Editing a minibinder against a DJ-1/PfpI domain-containing protein

The starting design was a 94-residue helical minibinder that sat against a DJ-1/PfpI domain-containing protein from Lentisphaerota, gripping it mainly through the binder's fourth and fifth helices. No binder here was made or assayed; all structures and outcomes were computed.

Target: MAKKIVIILAEGFEEIEALAPADILRRLGFEVILAGLVSDKVRGSHGITVSADCLLSSVKIIETDLLMLPGGMPGSVNLRNSNDLMGLLKDASNAGKFIAAICAAPIALGRAGLIKGKKVTAYPGFEDKLEGATYTGDRIERDGNIITAKGAGVSFEFAAEIASALGKKNEMEELCRGMFIKQ

Starting design: SELADELLKALAAAKSVDEVIDVIAGYAAGGANEAFRVKAKKSLGELKGVLDDPAVKKAQERLNKSIDKEQRLRFDLALVDFFEMLDKVEAELQ

Predicted starting complex, target first:
């Protein structure tokens, strides 16, 4: 059975950080669902509007293997402010699911209380909003079920780390050769 | 409500992205003051709508097209701090 990845699209999301992993992870055979935080038509931070597959309210954690949070502004603020998303993130953590966030989106994990005592990275400058975490500043970080990445230019590495966490590391390496992604 | 009307007026008067940032950050910092929090309680729903304000939207659009990462970060943190202040006010109602 294909593992399911849900990507949460908030108004103002970063288009590269959402769509590059979505494209790559679909190529690897994962079931990738784009879930709109509040609307099924979601405008990105640089003006690209994407049709989501469903709304956040339709997401079932028991059927989900990984939640992915793209960054962008105000996308990351909208994620952090969503009480529905805070609940979903806590449910995912309690069920032992993977949670991945890139750029400024890790501030949503901070508010959810999911990164206390964990090593994370994020877009520089948000360290005080990563409540309880150790900020490493690396391009990518994985600590248990939490995967974080620094910014849009890390989107391919971010997708690769997600693929590795979900058991498709070798397939991702082969895909990199076929897509000419420099390793 | 009085505090929300003051915020809208201040945002409408802002003539630059930096002035929008200063207004939002000032309101966030105002949360340290008890009298301010009492007023914010009365306006909580309206204050939660700050991202829909035309001046805030315009500043966000300009910053998304900018390579000035320091100004972008100040704006983003001002918003986060503003909503943290509102969360504190809301918790005091409970």
């Amino acid at each position: 059975m294909a593992k399911k990845i849900v990507i949460i699209l908030a108004e103002g999301f970063e288009e590269i950080e959402a769509l590059a992993p979505a494209d790559i992870l679909r190529r690897l055979g994962f079931e990738v669902i784009l879930a709109g935080l509040v609307s099924d038509k979601v405008r990105g931070s640089h003006g690209i509007t994407v049709s989501a597959d469903c709304l956040l309210s339709s997401v079932k954690i028991i059927e989900t293997d990984l939640l992915m949070l793209p960054g962008g502004m105000p996308g990351s603020v909208n994620l952090r402010n969503s009480n529905d998303l805070m609940g979903l993130l806590k449910d995912a953590s309690n069920a032992g699911k993977f949670i991945a966030a890139i750029c400024a989106a890790p501030i949503a994990l901070g508010r959810a209380g999911l990164i206390k005592g964990k090593k994370v990275t994020a877009y520089p400058g948000f360290e005080d909003k990563l409540e309880g975490a150790t900020y490493t500043g690396d391009r990518i970080e994985r600590d248990g079920n939490i995967i974080t990445a620094k910014g849009a230019g890390v989107s391919f590495e971010f997708a690769a780390e997600i693929a590795s966490a979900l058991g498709k590391k070798n397939e991702m390496e082969e895909l990199c050769r076929g897509m000419f992604i420099k390793q | 409500s009085e505090l929300a009307d003051e915020l809208l007026k201040a945002l409408a008067a802002a003539k630059s992205v930096d002035e929008v940032i200063d207004v939002i950050a000032g309101y966030a910092a105002g949360g340290a003051n008890e009298a301010f929090r009492v007023k914010a309680k009365k306006s909580l729903g309206e204050l939660k709508g700050v991202l829909d304000d035309p001046a805030v939207k315009k500043a966000q659009e300009r910053l998304n097209k900018s390579i000035d990462k320091e100004q972008r970060l100040r704006f983003d943190l001002a918003l986060v701090d503003f909503f943290e202040m509102l969360d504190k006010v809301e918790a005091e109602l409970q």

On helix 4, the binder's Gln60 rested against target Met73 and Pro74, while its Asn64 hydrogen-bonded to the target backbone. On helix 5, Leu73, Asp76 and Leu77 gathered around target Phe126, Val80 lay against target Arg80 and Lys129, and Phe83 met target Val77 and Asn81. The binder's Asp81, Glu84 and Asp87 formed salt bridges with a basic patch comprising target Arg80, Arg111 and Lys129.

Each mutant was built from the working design, the best up to that point, and compared with it. Edited residues always belong to the binder.

Mutant 1. With Leu73 to Phe, Glu84 to Arg and Asp87 to Pro, predicted engagement with the target faded sharply. The mutant could not be placed reliably, so its contacts were unknown. Both acids had formed salt bridges with the target's basic patch; arginine there would probably be repelled, and proline could distort helix 5.

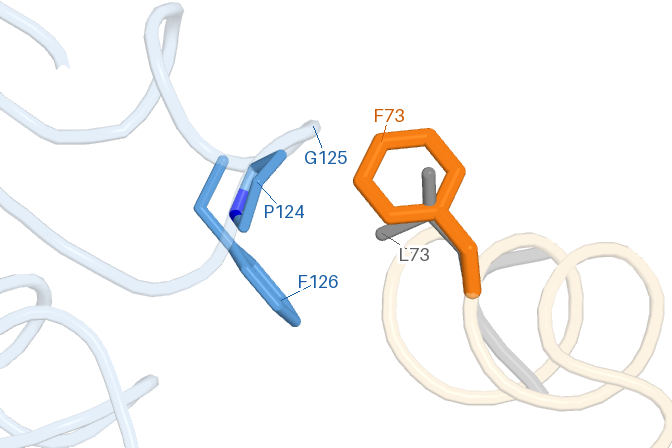
Leu73 to Phe, overlaid on the earlier pose near target Pro124, Gly125 and Phe126, with the old side chain gray, the new one orange and target residues blue. Only one of the repeated predictions is pictured each time, with dashes for its possible hydrogen bonds; the text counts only contacts that most of the models share.

Mutant 2. When Asp53 to Met, Lys65 to Arg and Asp76 to Asn were introduced, predicted binding improved, and this became the working design. Position 53 made no lasting target contact, and Arg65 came near the similarly charged target Arg43. Asn76 lay against target Met73 and Phe126, as the aspartate had. A neutral residue may suit those greasy neighbours better, but no edit was tested alone.

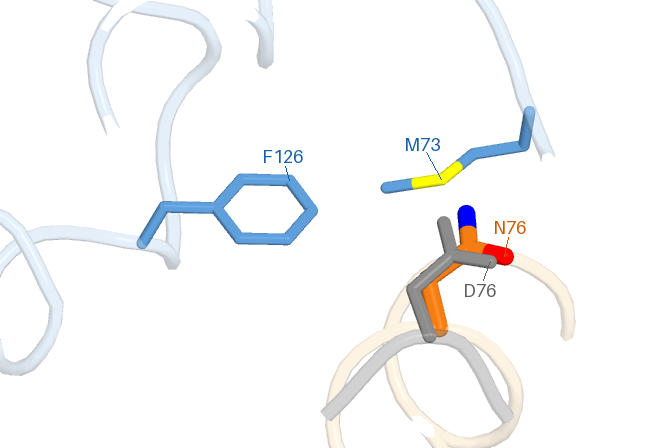
Asp76 to Asn, beside target Met73 and Phe126.

Mutant 3. With Leu73 to Tyr and Leu79 to Lys, computed binding came out far weaker than for the working design. No dependable pose emerged. Leu73 had fitted against target Gly125 and Phe126, where a ring may be too bulky. Leu79 had only grazed target Val77, but a charge there might disturb the binder's own packing.

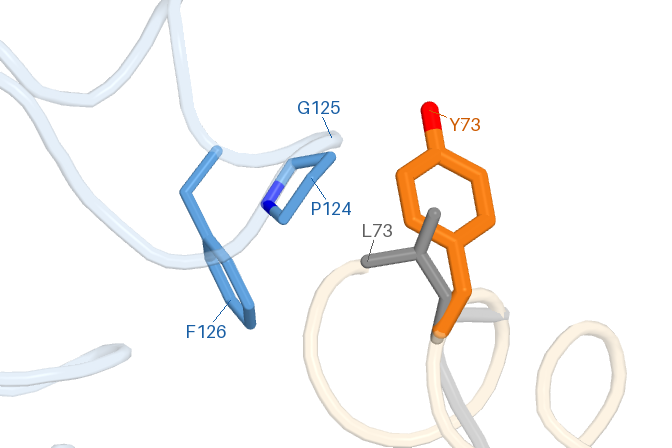
Leu73 to Tyr, overlaid on the earlier pose near target Pro124, Gly125 and Phe126.

Mutant 4. Once Glu61 to Met, Asn64 to Ser and Arg72 to Leu were introduced, the modelled interaction weakened greatly. Met61 gave up a salt bridge to target Arg43, and the shorter Ser64 lost the hydrogen bonds to target Ser45, His46 and Met73. Leu72 and Leu63 now touched target Met73, and Gln60 picked up bonds to the target backbone, but these gains apparently did not compensate.

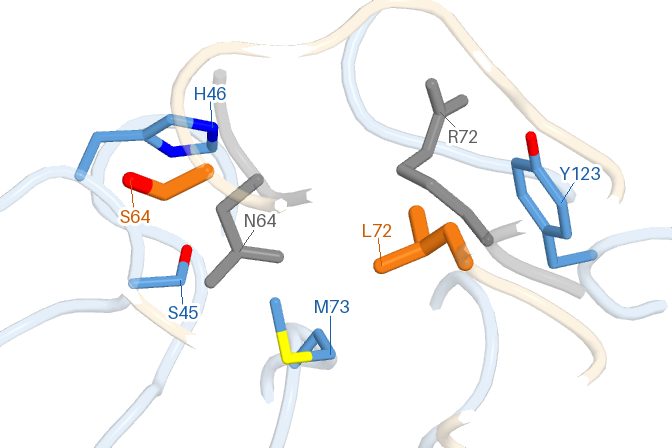
Asn64 to Ser and Arg72 to Leu, with target Ser45, His46, Met73 and Tyr123.

Mutant 5. The expected effect of Arg65 to Lys and Asn76 to Gly on affinity was negligible, and the working design stayed. Lys65 no longer sat near target Arg43, Gly76 only brushed target Met73 and Phe126, and the binder's Asn64 lost its bond to the target Met73 backbone. Either these contacts mattered little, or reduced repulsion offset their loss.

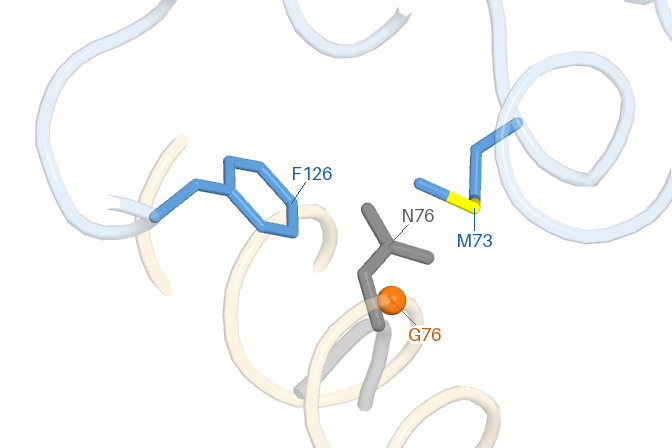
Asn76 to Gly, beside target Met73 and Phe126.

Mutant 6. The mutant carrying Glu61 to Gln and Val80 to Tyr likely engaged the target far less well. Its position on the target was uncertain. Glutamine could not preserve the salt bridge to target Arg43, and tyrosine may have overfilled the space that valine had occupied against target Arg80 and Lys129.

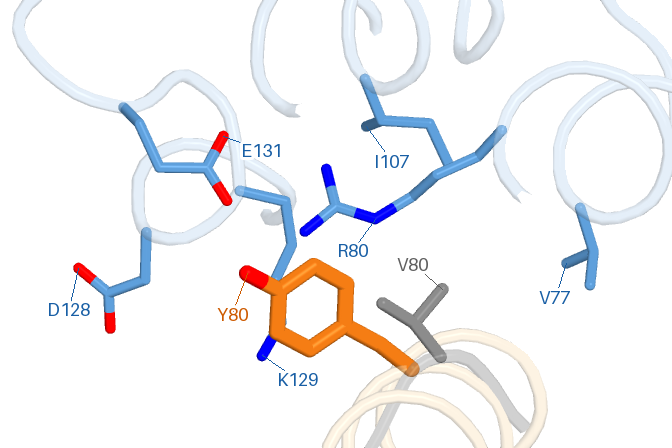
Val80 to Tyr, overlaid on the earlier pose near target Val77, Arg80 and Lys129.

Mutant 7. Introducing Gln60 to Thr, Asn76 to Val and Phe83 to Trp was predicted to weaken binding severely. No trustworthy pose was available to explain why. Threonine might fall short of target Met73 and Pro74, valine would branch close to the helix backbone, and tryptophan might crowd target Val77 and Asn81.

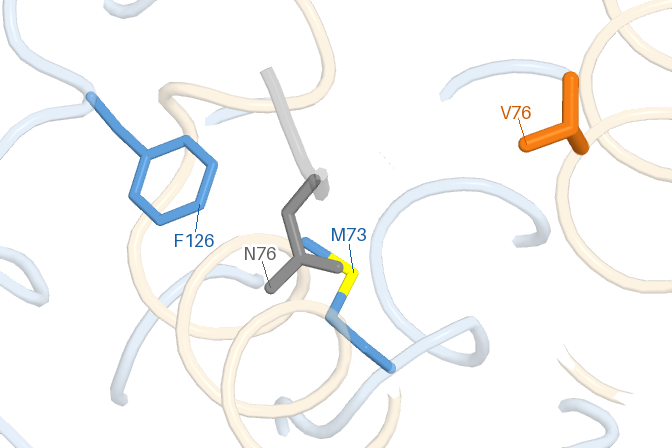
Asn76 to Val, overlaid on the earlier pose near target Met73 and Phe126.

Mutant 8. With Glu61 to Thr, Leu73 to Asn and Leu77 to Pro, predicted binding fell far below that of the working design. The mutant found no clear placement. The edits removed the acid facing target Arg43 and both leucines covering target Phe126. Proline, which cannot donate a backbone hydrogen bond, probably also disrupted helix 5.

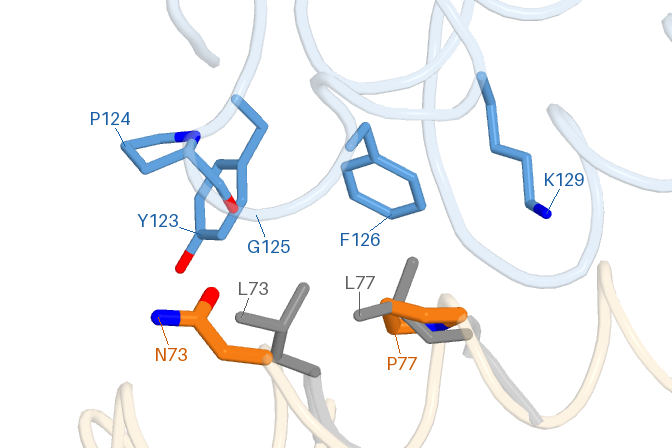
Leu73 to Asn and Leu77 to Pro, with target Gly125, Phe126 and Lys129.

Mutant 9. After Asn64 to Lys and Asn76 to Asp, the computed interaction weakened markedly. Lys64 merely skimmed target Ser45 and Gly47, losing the asparagine's hydrogen bonds, and the binder's Gln60 lost contact with target Met73. Asp76 still met target Met73 and Phe126. Since the starting design had accommodated that aspartate, position 64 was the likelier culprit, though the restored charge may have contributed.

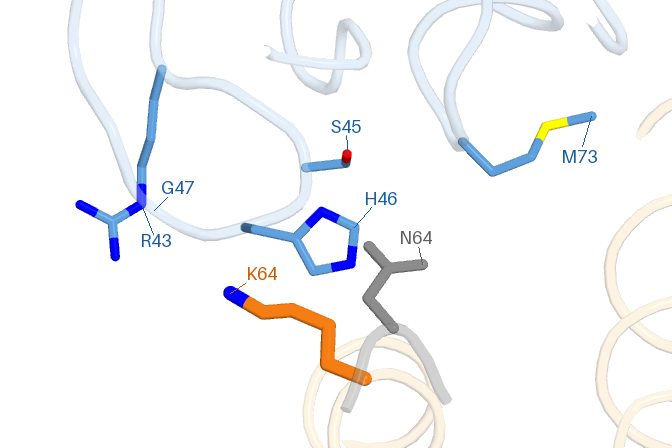
Asn64 to Lys, with target Arg43, Ser45, His46, Gly47 and Met73.

Mutant 10. The predicted effect of Asn64 to Gln and Glu84 to Ile on affinity was strongly detrimental. The binding pose was left in doubt. Glutamine retains the amide, but its extra carbon may misalign it with the target backbone. Isoleucine could not replace the salt bridges to target Arg80 and Lys129.

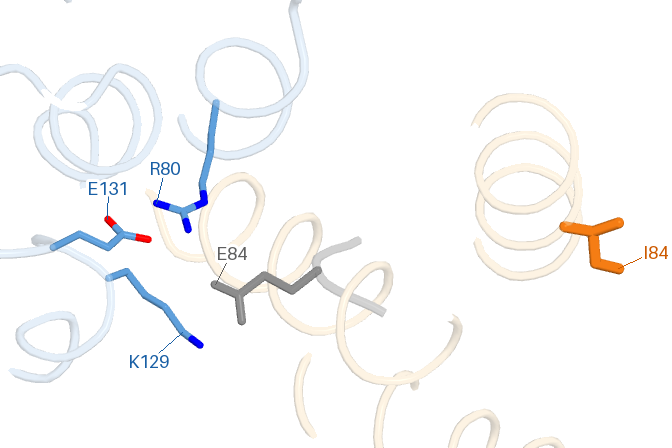
Glu84 to Ile, overlaid on the earlier pose near target Arg80, Lys129 and Glu131.

Mutant 11. With Phe83 to Asn and Glu84 to Arg, engagement with the target likely dropped steeply. Asn83 gained a hydrogen bond to target Asn81 but lost the ring's contact with target Val77. Arg84 put a positive charge beside target Arg80 and Lys129, and the binder's Val80 lost contact with that arginine. Turning attraction into repulsion probably cost more than the new bond returned.

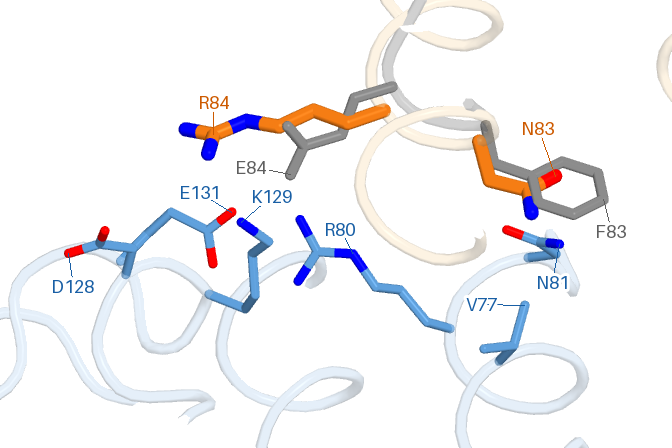
Phe83 to Asn and Glu84 to Arg, with target Val77, Arg80, Asn81 and Lys129.

Mutant 12. When Leu51 to Ala, Gln60 to Asn and Arg65 to Ile were introduced, modelled binding became much weaker. No reliable arrangement of the complex was found. Leu51, on helix 3, and Gln60 had both touched target Pro74, so shortening them may have left a gap, outweighing any relief of repulsion from target Arg43.

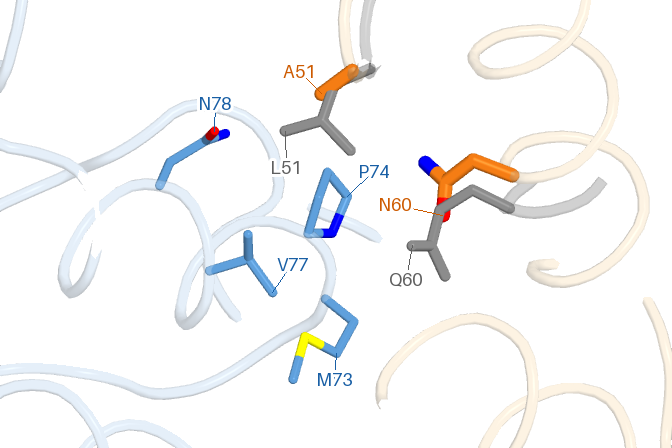
Leu51 to Ala and Gln60 to Asn, with target Met73, Pro74, Val77 and Asn78.

Mutant 13. With Gln60 to Glu, Arg72 to Ile and Leu73 to Met, expected binding came out far weaker than for the working design. Glu60 kept target Pro74 but lost target Met73, which Ile72, Leu63 and Phe75 now touched. The binder's new methionine still lay against target Gly125 and Phe126. The contacts did not readily explain so large a loss, though a charge beside the nonpolar target Pro74 may have been costly.

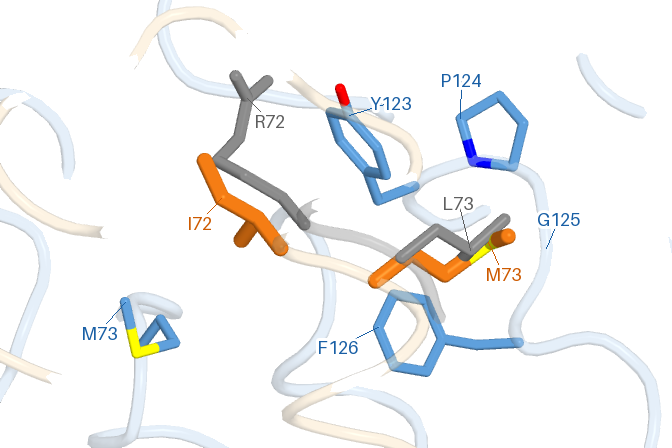
Arg72 to Ile and Leu73 to Met, with target Met73, Tyr123, Gly125 and Phe126.

Mutant 14. Once Val80 to Asn and Glu84 to Lys were in place, the predicted interaction weakened drastically. The mutant had no convincing pose. Both original residues had met target Arg80 and Lys129; asparagine would probably fit their hydrocarbon stems less well than valine, while lysine would repel their charged tips.

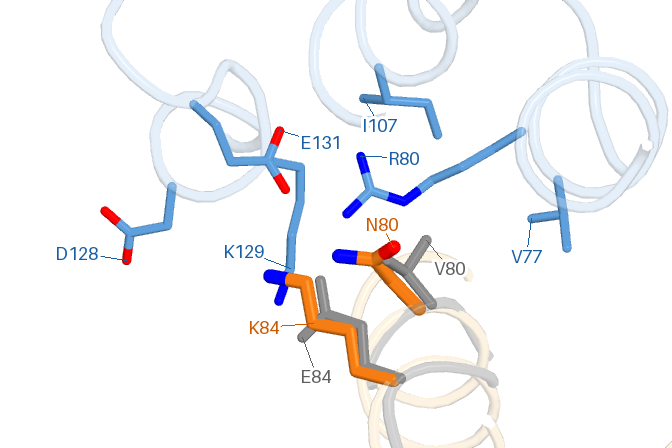
Val80 to Asn and Glu84 to Lys, overlaid on the earlier pose near target Arg80, Lys129 and Glu131.

Mutant 15. The computed effect of Asn76 to Leu, Leu77 to Gln and Glu84 to Trp on affinity was highly unfavorable. The new contacts could not be established. Any benefit from leucine beside target Met73 was presumably outweighed by a polar residue against target Phe126 and the loss of the glutamate's salt bridges.

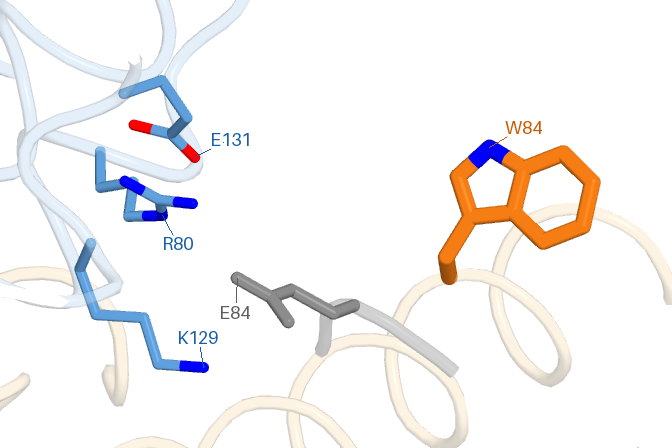
Glu84 to Trp, overlaid on the earlier pose near target Arg80, Lys129 and Glu131.

Mutant 16. With Gly45 to Pro and Gly49 to Asn, predicted engagement intensified, and this became the working design. Neither position, both on helix 3, held a steady target contact before or after. Elsewhere, the salt bridge to target Arg80 passed from Glu84 to Asp87, while Val80 lost contact with that arginine and Leu77 with target Lys129. Replacing flexible glycines may have steadied the binder, but the contacts alone did not explain the gain.

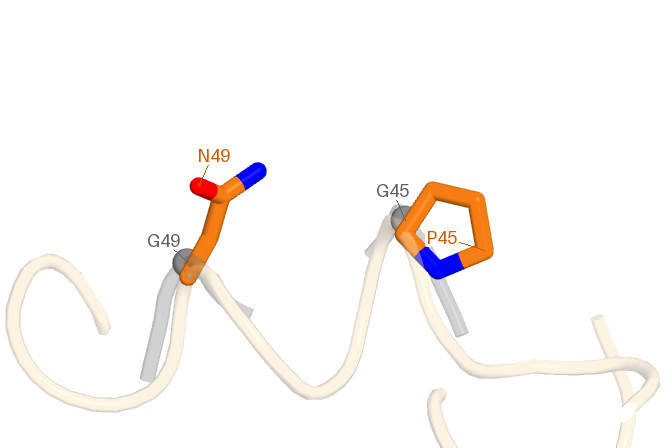
Gly45 to Pro and Gly49 to Asn, with no target residue close enough to be drawn.

Mutant 17. Introducing Leu73 to Met, Asp81 to His and Asp87 to Lys was expected to weaken binding greatly. The mutant could not be positioned with confidence. Asp81 had paired with target Lys129, and Asp87 with target Arg80 and Arg111, so removing one charge and reversing the other was a plausible cause.

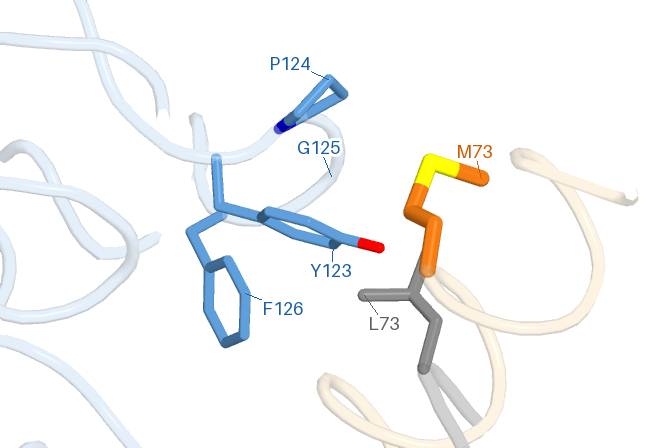
Leu73 to Met, with target Tyr123, Pro124, Gly125 and Phe126.

The best design overall was mutant 16, which carried Gly45 to Pro, Gly49 to Asn, Asp53 to Met, Lys65 to Arg and Asp76 to Asn. It was predicted to bind far better than the starting design, with a confidently modelled interface.

Final design: SELADELLKALAAAKSVDEVIDVIAGYAAGGANEAFRVKAKKSLPELKNVLDMPAVKKAQERLNRSIDKEQRLRFNLALVDFFEMLDKVEAELQ

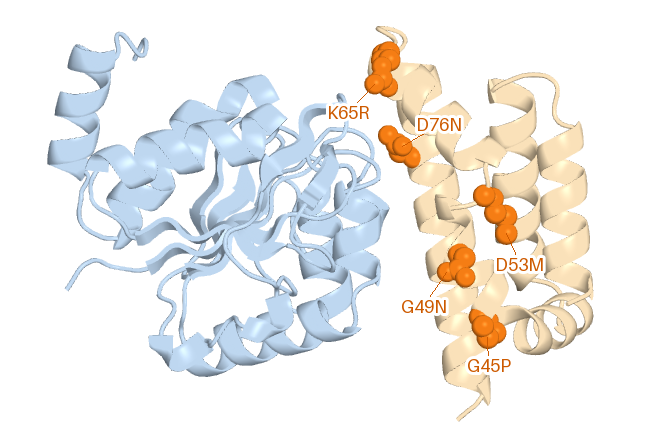
The whole final complex, with the target pale blue, the binder pale orange and side chains that differ from the start as orange spheres.

Because edits always came in groups, the needs of individual positions remained inferences. The predictions favored acids at binder positions 81, 84 and 87, facing target Arg80, Arg111 and Lys129, and at 61, facing target Arg43. They favored Asn64 for bonding to the target backbone, leucines at 73 and 77 against target Gly125 and Phe126, a compact Val80, and Phe83 against target Val77 and Asn81. Leu51 and Gln60 covered target Pro74, and a small neutral residue appeared to suit position 76.

The predictions disfavored positive charges facing the basic patch, larger rings at 73, 80 or 83, a longer or shorter side chain at 64, polar replacements for the leucines, and proline in helix 5. They favored preserving the main contacts while adjusting the binder around them, including replacing glycines away from the interface.